Biochemist: The surface this antibody Fv covers is mostly helical, with hydrophobic patches among charged side chains. It belongs to a DUF982 domain-containing protein from Brucellaceae.

The target is: MQRYRFDQKTIVVQAIVEMIKRGVPASEMDIYLSRMGPVDLDMLQQCMDEVYAYIAQEEEREQELYQDRAVA

The starting design is: VH: QVQLVQSGAEVKKPGSSVKVSCKASGYNSTLAIIEWVRQAPGQGLEWMGIIIPFLGFIDYNQRFKGRVTITADESTSTAYMELSSLRSEDTAVYYCARDSLKRYYEGDLWGQGTLVTVSS VL: DIVMTQTPLSLSVTPGQPASISCRSSQSLGFGGFQNALHWYLQKPGQSPQLLIYEGSKQASGVPDRFSGSGSGTDFTLKISRVEAEDVGVYYCMQDLVLRRTFGQGTKLEIK

Structural biologist: Every structure and outcome here is computed, so each is plausible but untested by experiment. Numbering is sequential along each chain, not an antibody scheme. Binder residues are marked heavy or light; all others are the target's.

Biochemist: What does light L99->V do?

Structural biologist: Predicted binding is reduced. The leucine, in CDR-L3, rests against T10 and Q14. Valine may be too short to do likewise, but the mutant cannot be placed reliably, so that is conjecture.

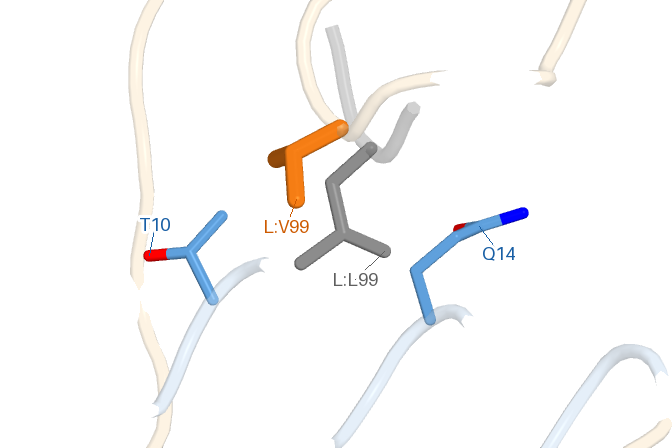
Light L99->V laid onto the earlier pose, with the old side chain gray, the new one orange and target T10 and Q14 blue. In every panel, a dashed line is a polar contact in that particular model; only those that persist from model to model count as bonds in the text.

Biochemist: And light G32->L, in CDR-L1?

Structural biologist: It is predicted to bind more tightly and becomes the best design so far. Glycine only grazes M36. Leucine nestles among Y4, F6, A15, L33 and M36, with backbone hydrogen bonds to Y4 and Y32. It probably fills a hydrophobic pocket that glycine leaves empty.

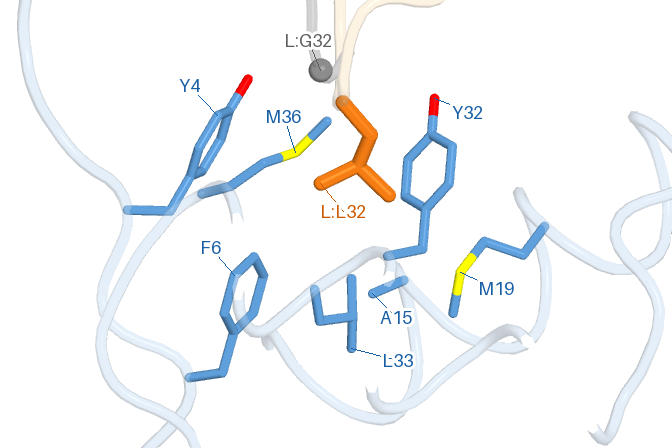
Light G32->L among target Y4, F6, A15, Y32, L33 and M36.

Biochemist: What about heavy F57->Y/heavy Y104->A/light L99->F?

Structural biologist: That mutant underperforms in silico. The new tyrosine adds a hydrogen bond to T10, alanine still meets K21, and phenylalanine contacts V13 and Q14 instead of T10 and Q14. Alanine may cover K21 less fully, but no single replacement can be blamed.

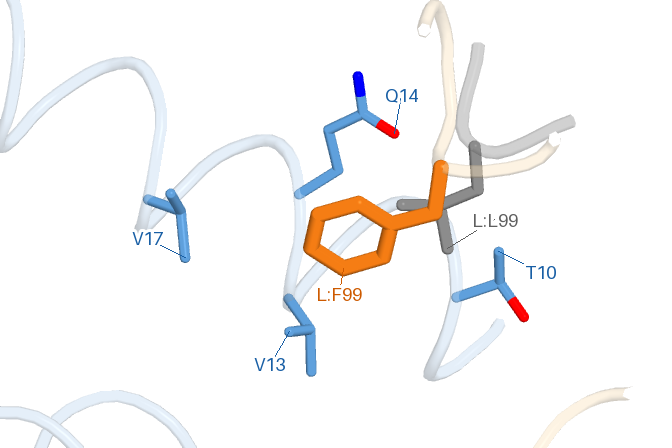
Light L99->F with target T10, V13, Q14 and V17.

Biochemist: And heavy F57->Y alone?

Structural biologist: Predicted binding is essentially unchanged, so phenylalanine stays. The CDR-H2 ring keeps T10 and loses K9. This suggests the previous loss involves the other replacements.

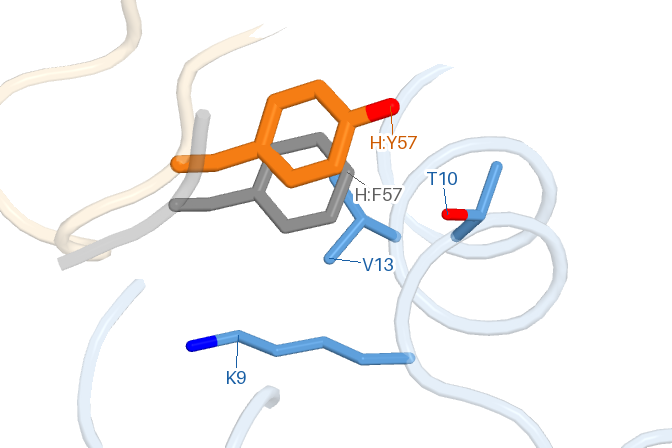
Heavy F57->Y beside target K9, T10 and V13.

Biochemist: How does heavy L101->V fare?

Structural biologist: It is expected to hurt. This CDR-H3 residue keeps Y54 but trades V17 for I55, while heavy A32 loses Y54. Leucine's longer reach may better span this hydrophobic patch.

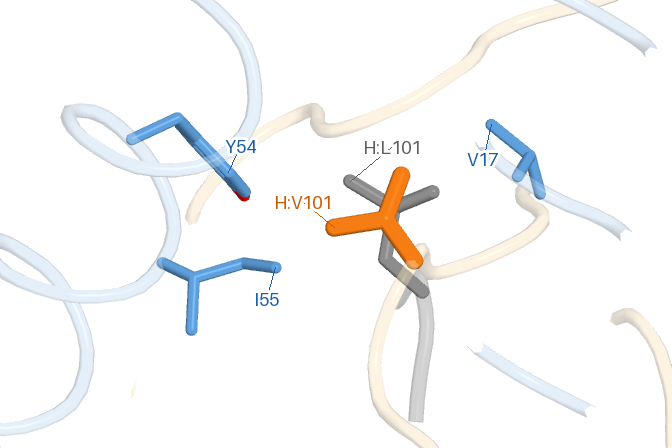
Heavy L101->V with target V17, Y54 and I55.

Biochemist: What of heavy T30->Y/heavy L55->E/heavy D99->Y?

Structural biologist: Predicted binding is sharply reduced. Heavy Y30 hydrogen-bonds to E62, whereas threonine bonds to Y54. Heavy E55 gives up leucine's V51 contact and backbone bond to K9, and brings a negative charge near E50. Heavy Y99 forfeits a salt bridge to K21. Repulsion and lost pairing are both plausible causes, but cannot be separated.

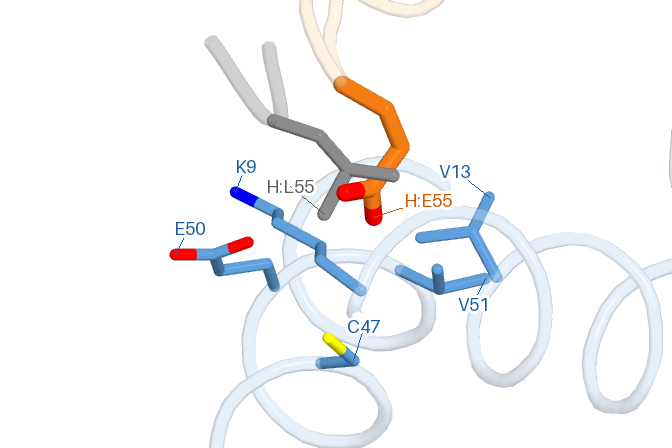
Heavy L55->E with target K9, V13, C47, E50 and V51.

Biochemist: And light Q35->T?

Structural biologist: By the model, it is less likely to bind. Glutamine makes a backbone hydrogen bond to R22, while threonine has no lasting contact, and light L32 loses packing against Y4 and L33. Branching near the backbone may shift the loop.

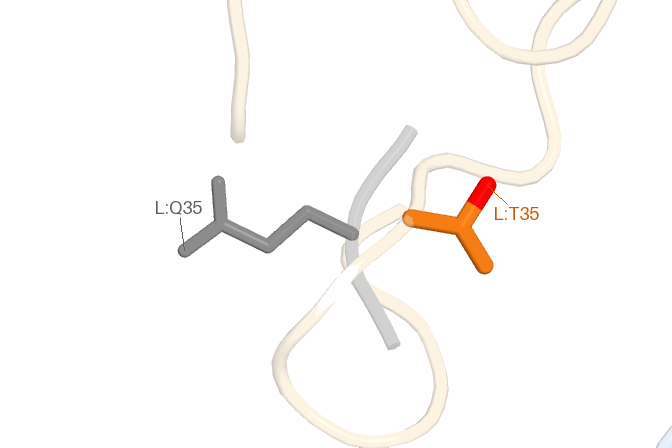
Light Q35->T, with the old binder laid onto the new pose.

Biochemist: What happens with light E55->M?

Structural biologist: It is predicted to bind more weakly. Methionine still lies against R22 but cannot reproduce the CDR-L2 glutamate's salt bridge. That pairing seems worth having, even with the like charge of E18 nearby.

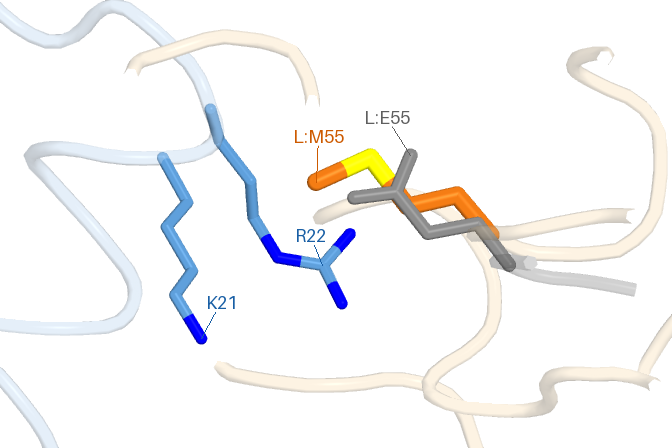
Light E55->M near target K21 and R22.

Biochemist: And light F34->L?

Structural biologist: This one underperforms in silico. Both side chains meet R22, V24 and Y32, so the local contacts don't explain it. A flat ring may fit better, though heavy-chain contacts with K9, E50 and Y54 also disappear.

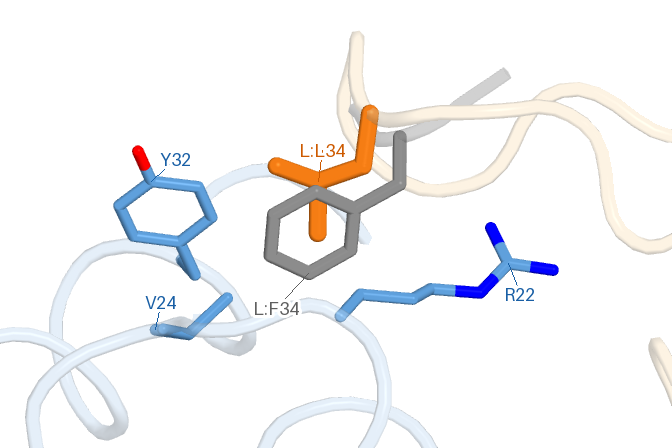
Light F34->L with target R22, V24 and Y32, the old binder laid onto the new pose.

Biochemist: What about heavy F54->L?

Structural biologist: It is expected to hurt badly. The CDR-H2 phenylalanine lies across E50, V51 and Y54. Leucine's shape may suit that patch poorly, but the mutant's placement is too uncertain to tell.

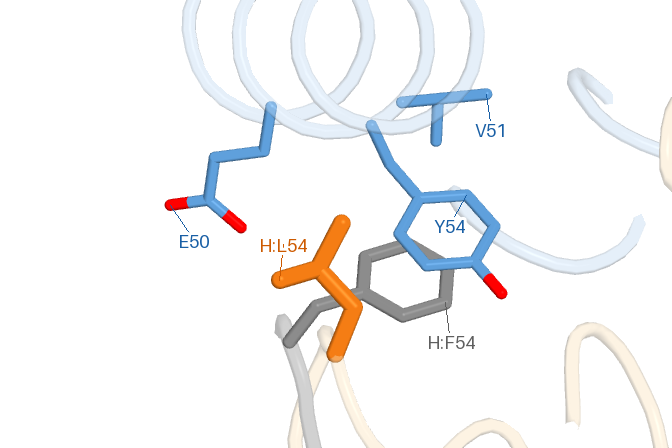
Heavy F54->L with target E50, V51 and Y54.

Biochemist: And heavy Y27->F/heavy L55->F/light L32->V?

Structural biologist: That mutant is far less likely to bind, by the model, and its contacts are unresolved. Beforehand, heavy Y27 meets L65, heavy L55 meets V13, E50 and V51, and light L32 occupies its pocket. Crowding at heavy 55 or an underfilled pocket could contribute, but neither is isolated.

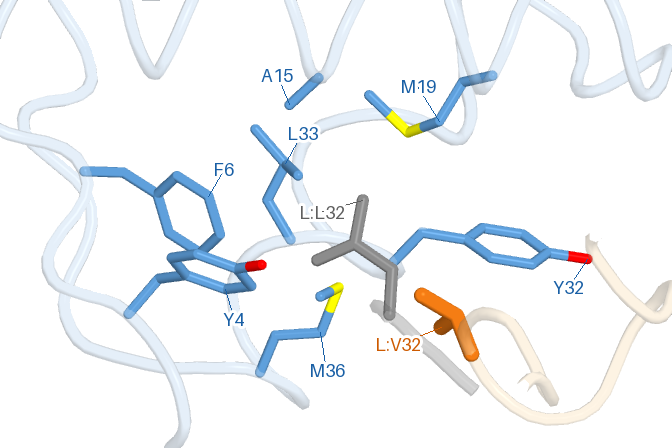
Light L32->V among target Y4, F6, A15, Y32, L33 and M36.

Biochemist: How about heavy I33->V/heavy D59->Y/light E55->D?

Structural biologist: Predicted binding is reduced. The heavy positions lose faint contacts with V17 and T10, respectively. Light D55 keeps the charge but not the salt bridge to R22, probably because aspartate is shorter. The other replacements may share the blame.

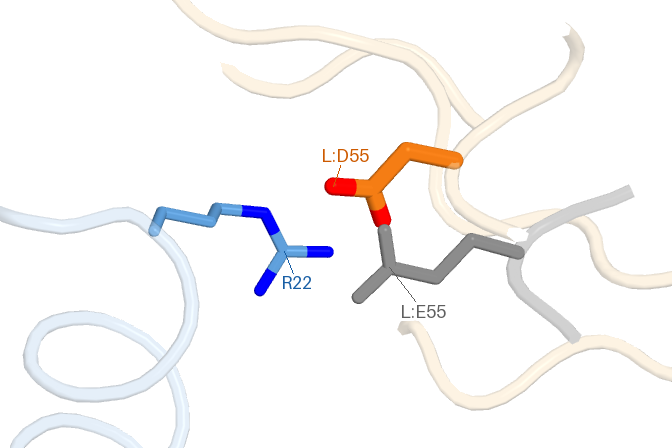
Light E55->D beside target R22.

Biochemist: What does heavy T30->R/light V98->N do?

Structural biologist: It outperforms the best design so far in silico, and both replacements join light L32. Heavy T30 hydrogen-bonds to Y54 and touches E58; arginine instead lies against Y54 and bonds to Q57. Light N98 turns a marginal Q14 contact into packing and a backbone hydrogen bond. Both suit polar partners, and either could supply the gain.

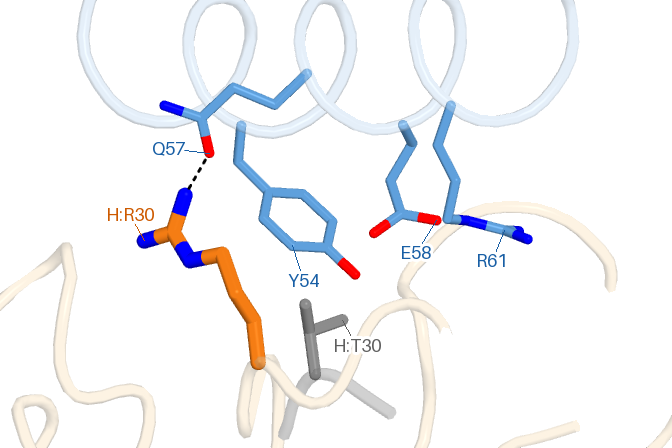
Heavy T30->R with target Y54, Q57, E58 and R61.

Biochemist: And heavy L55->V on that background?

Structural biologist: Predicted binding is about the same, so leucine stays. Valine keeps V13 and the backbone bond to K9, exchanging V51 for E50.

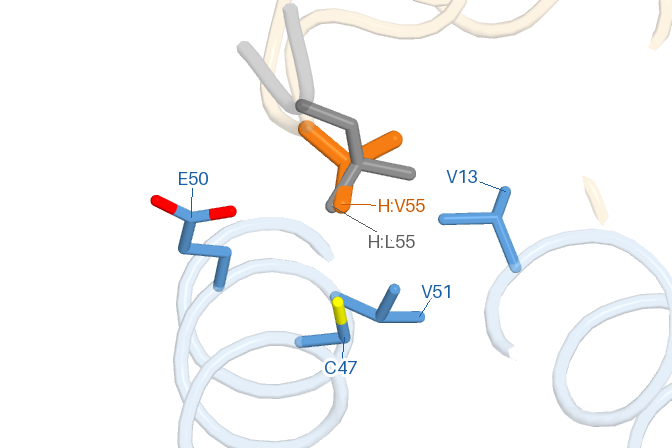
Heavy L55->V with target V13, C47, E50 and V51.

Biochemist: What about heavy L55->I?

Structural biologist: It is predicted to bind more weakly. Isoleucine also keeps K9 and V13, and exchanges V51 for C47 and E50. Since valine loses V51 harmlessly, the contacts leave this unexplained.

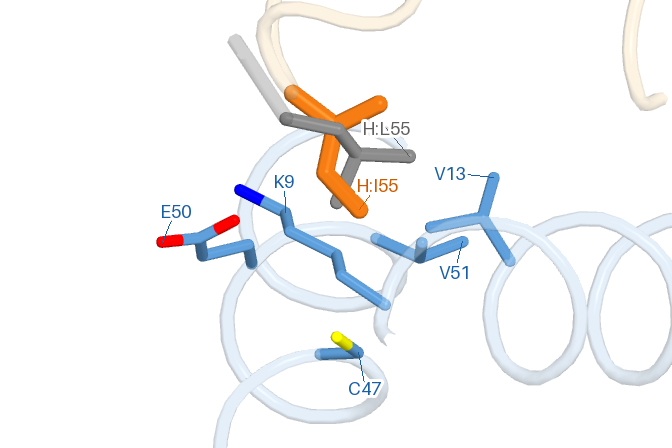
Heavy L55->I with target K9, V13, C47, E50 and V51.

Biochemist: And heavy Y27->F/heavy F54->I/heavy R98->G?

Structural biologist: Predicted binding is improved, and all three are kept. Heavy F27 still meets L65, heavy I54 retains Y54 but not E50 or V51, and heavy G98 drops a faint Y54 contact. Elsewhere, heavy L101 gains V51, heavy Y105 gains K21, and the K21 salt bridge passes from heavy D99 to light D96. Glycine may let CDR-H3 resettle, but credit belongs to the combination.

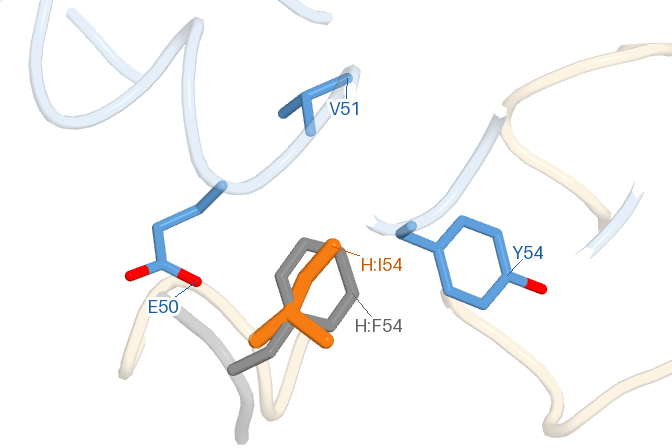
Heavy F54->I with target E50, V51 and Y54.

Biochemist: Which design is best overall?

Structural biologist: That one, carrying heavy Y27->F/heavy T30->R/heavy F54->I/heavy R98->G/light G32->L/light V98->N. It is predicted to bind far more tightly than the start, with a confidently modelled interface.

Its sequence is: VH: QVQLVQSGAEVKKPGSSVKVSCKASGFNSRLAIIEWVRQAPGQGLEWMGIIIPILGFIDYNQRFKGRVTITADESTSTAYMELSSLRSEDTAVYYCAGDSLKRYYEGDLWGQGTLVTVSS VL: DIVMTQTPLSLSVTPGQPASISCRSSQSLGFLGFQNALHWYLQKPGQSPQLLIYEGSKQASGVPDRFSGSGSGTDFTLKISRVEAEDVGVYYCMQDLNLRRTFGQGTKLEIK

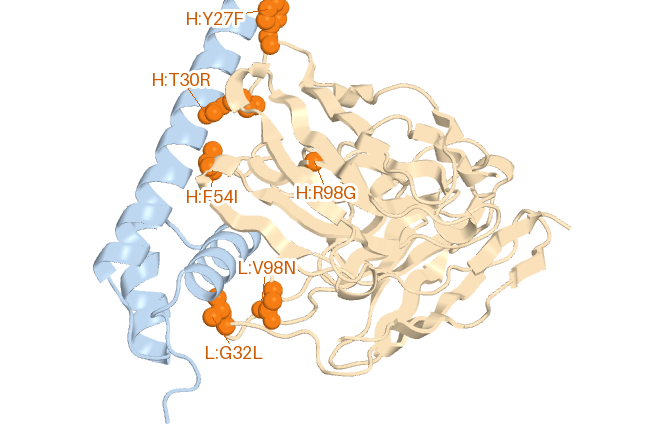
The final complex, with the target pale blue, the binder pale orange and side chains that differ from the start as orange spheres.

Biochemist: So what does this target want from a binder?

Structural biologist: The predictions most clearly favor leucine at light 32, filling the pocket lined by Y4, F6, A15, L33 and M36. Around R22, they favor an aromatic ring at light 34, glutamine at light 35 and a salt-bridging glutamate at light 55. Leucines at light 99, heavy 55 and heavy 101 cover the helical surface, with valine tolerated at heavy 55. Heavy R30 and light N98 are favored as a pair, bonding to Q57 and Q14, and K21 keeps an acidic partner.

The predictions argue against shrinking light L99 or heavy L101 to valine, removing the charge facing R22, or placing isoleucine at heavy 55. An acid beside E50 is also suspect, on evidence from a combined mutant. Heavy 54 needs particular care: leucine alone is strongly disfavored, while isoleucine is supported only alongside heavy F27 and heavy G98.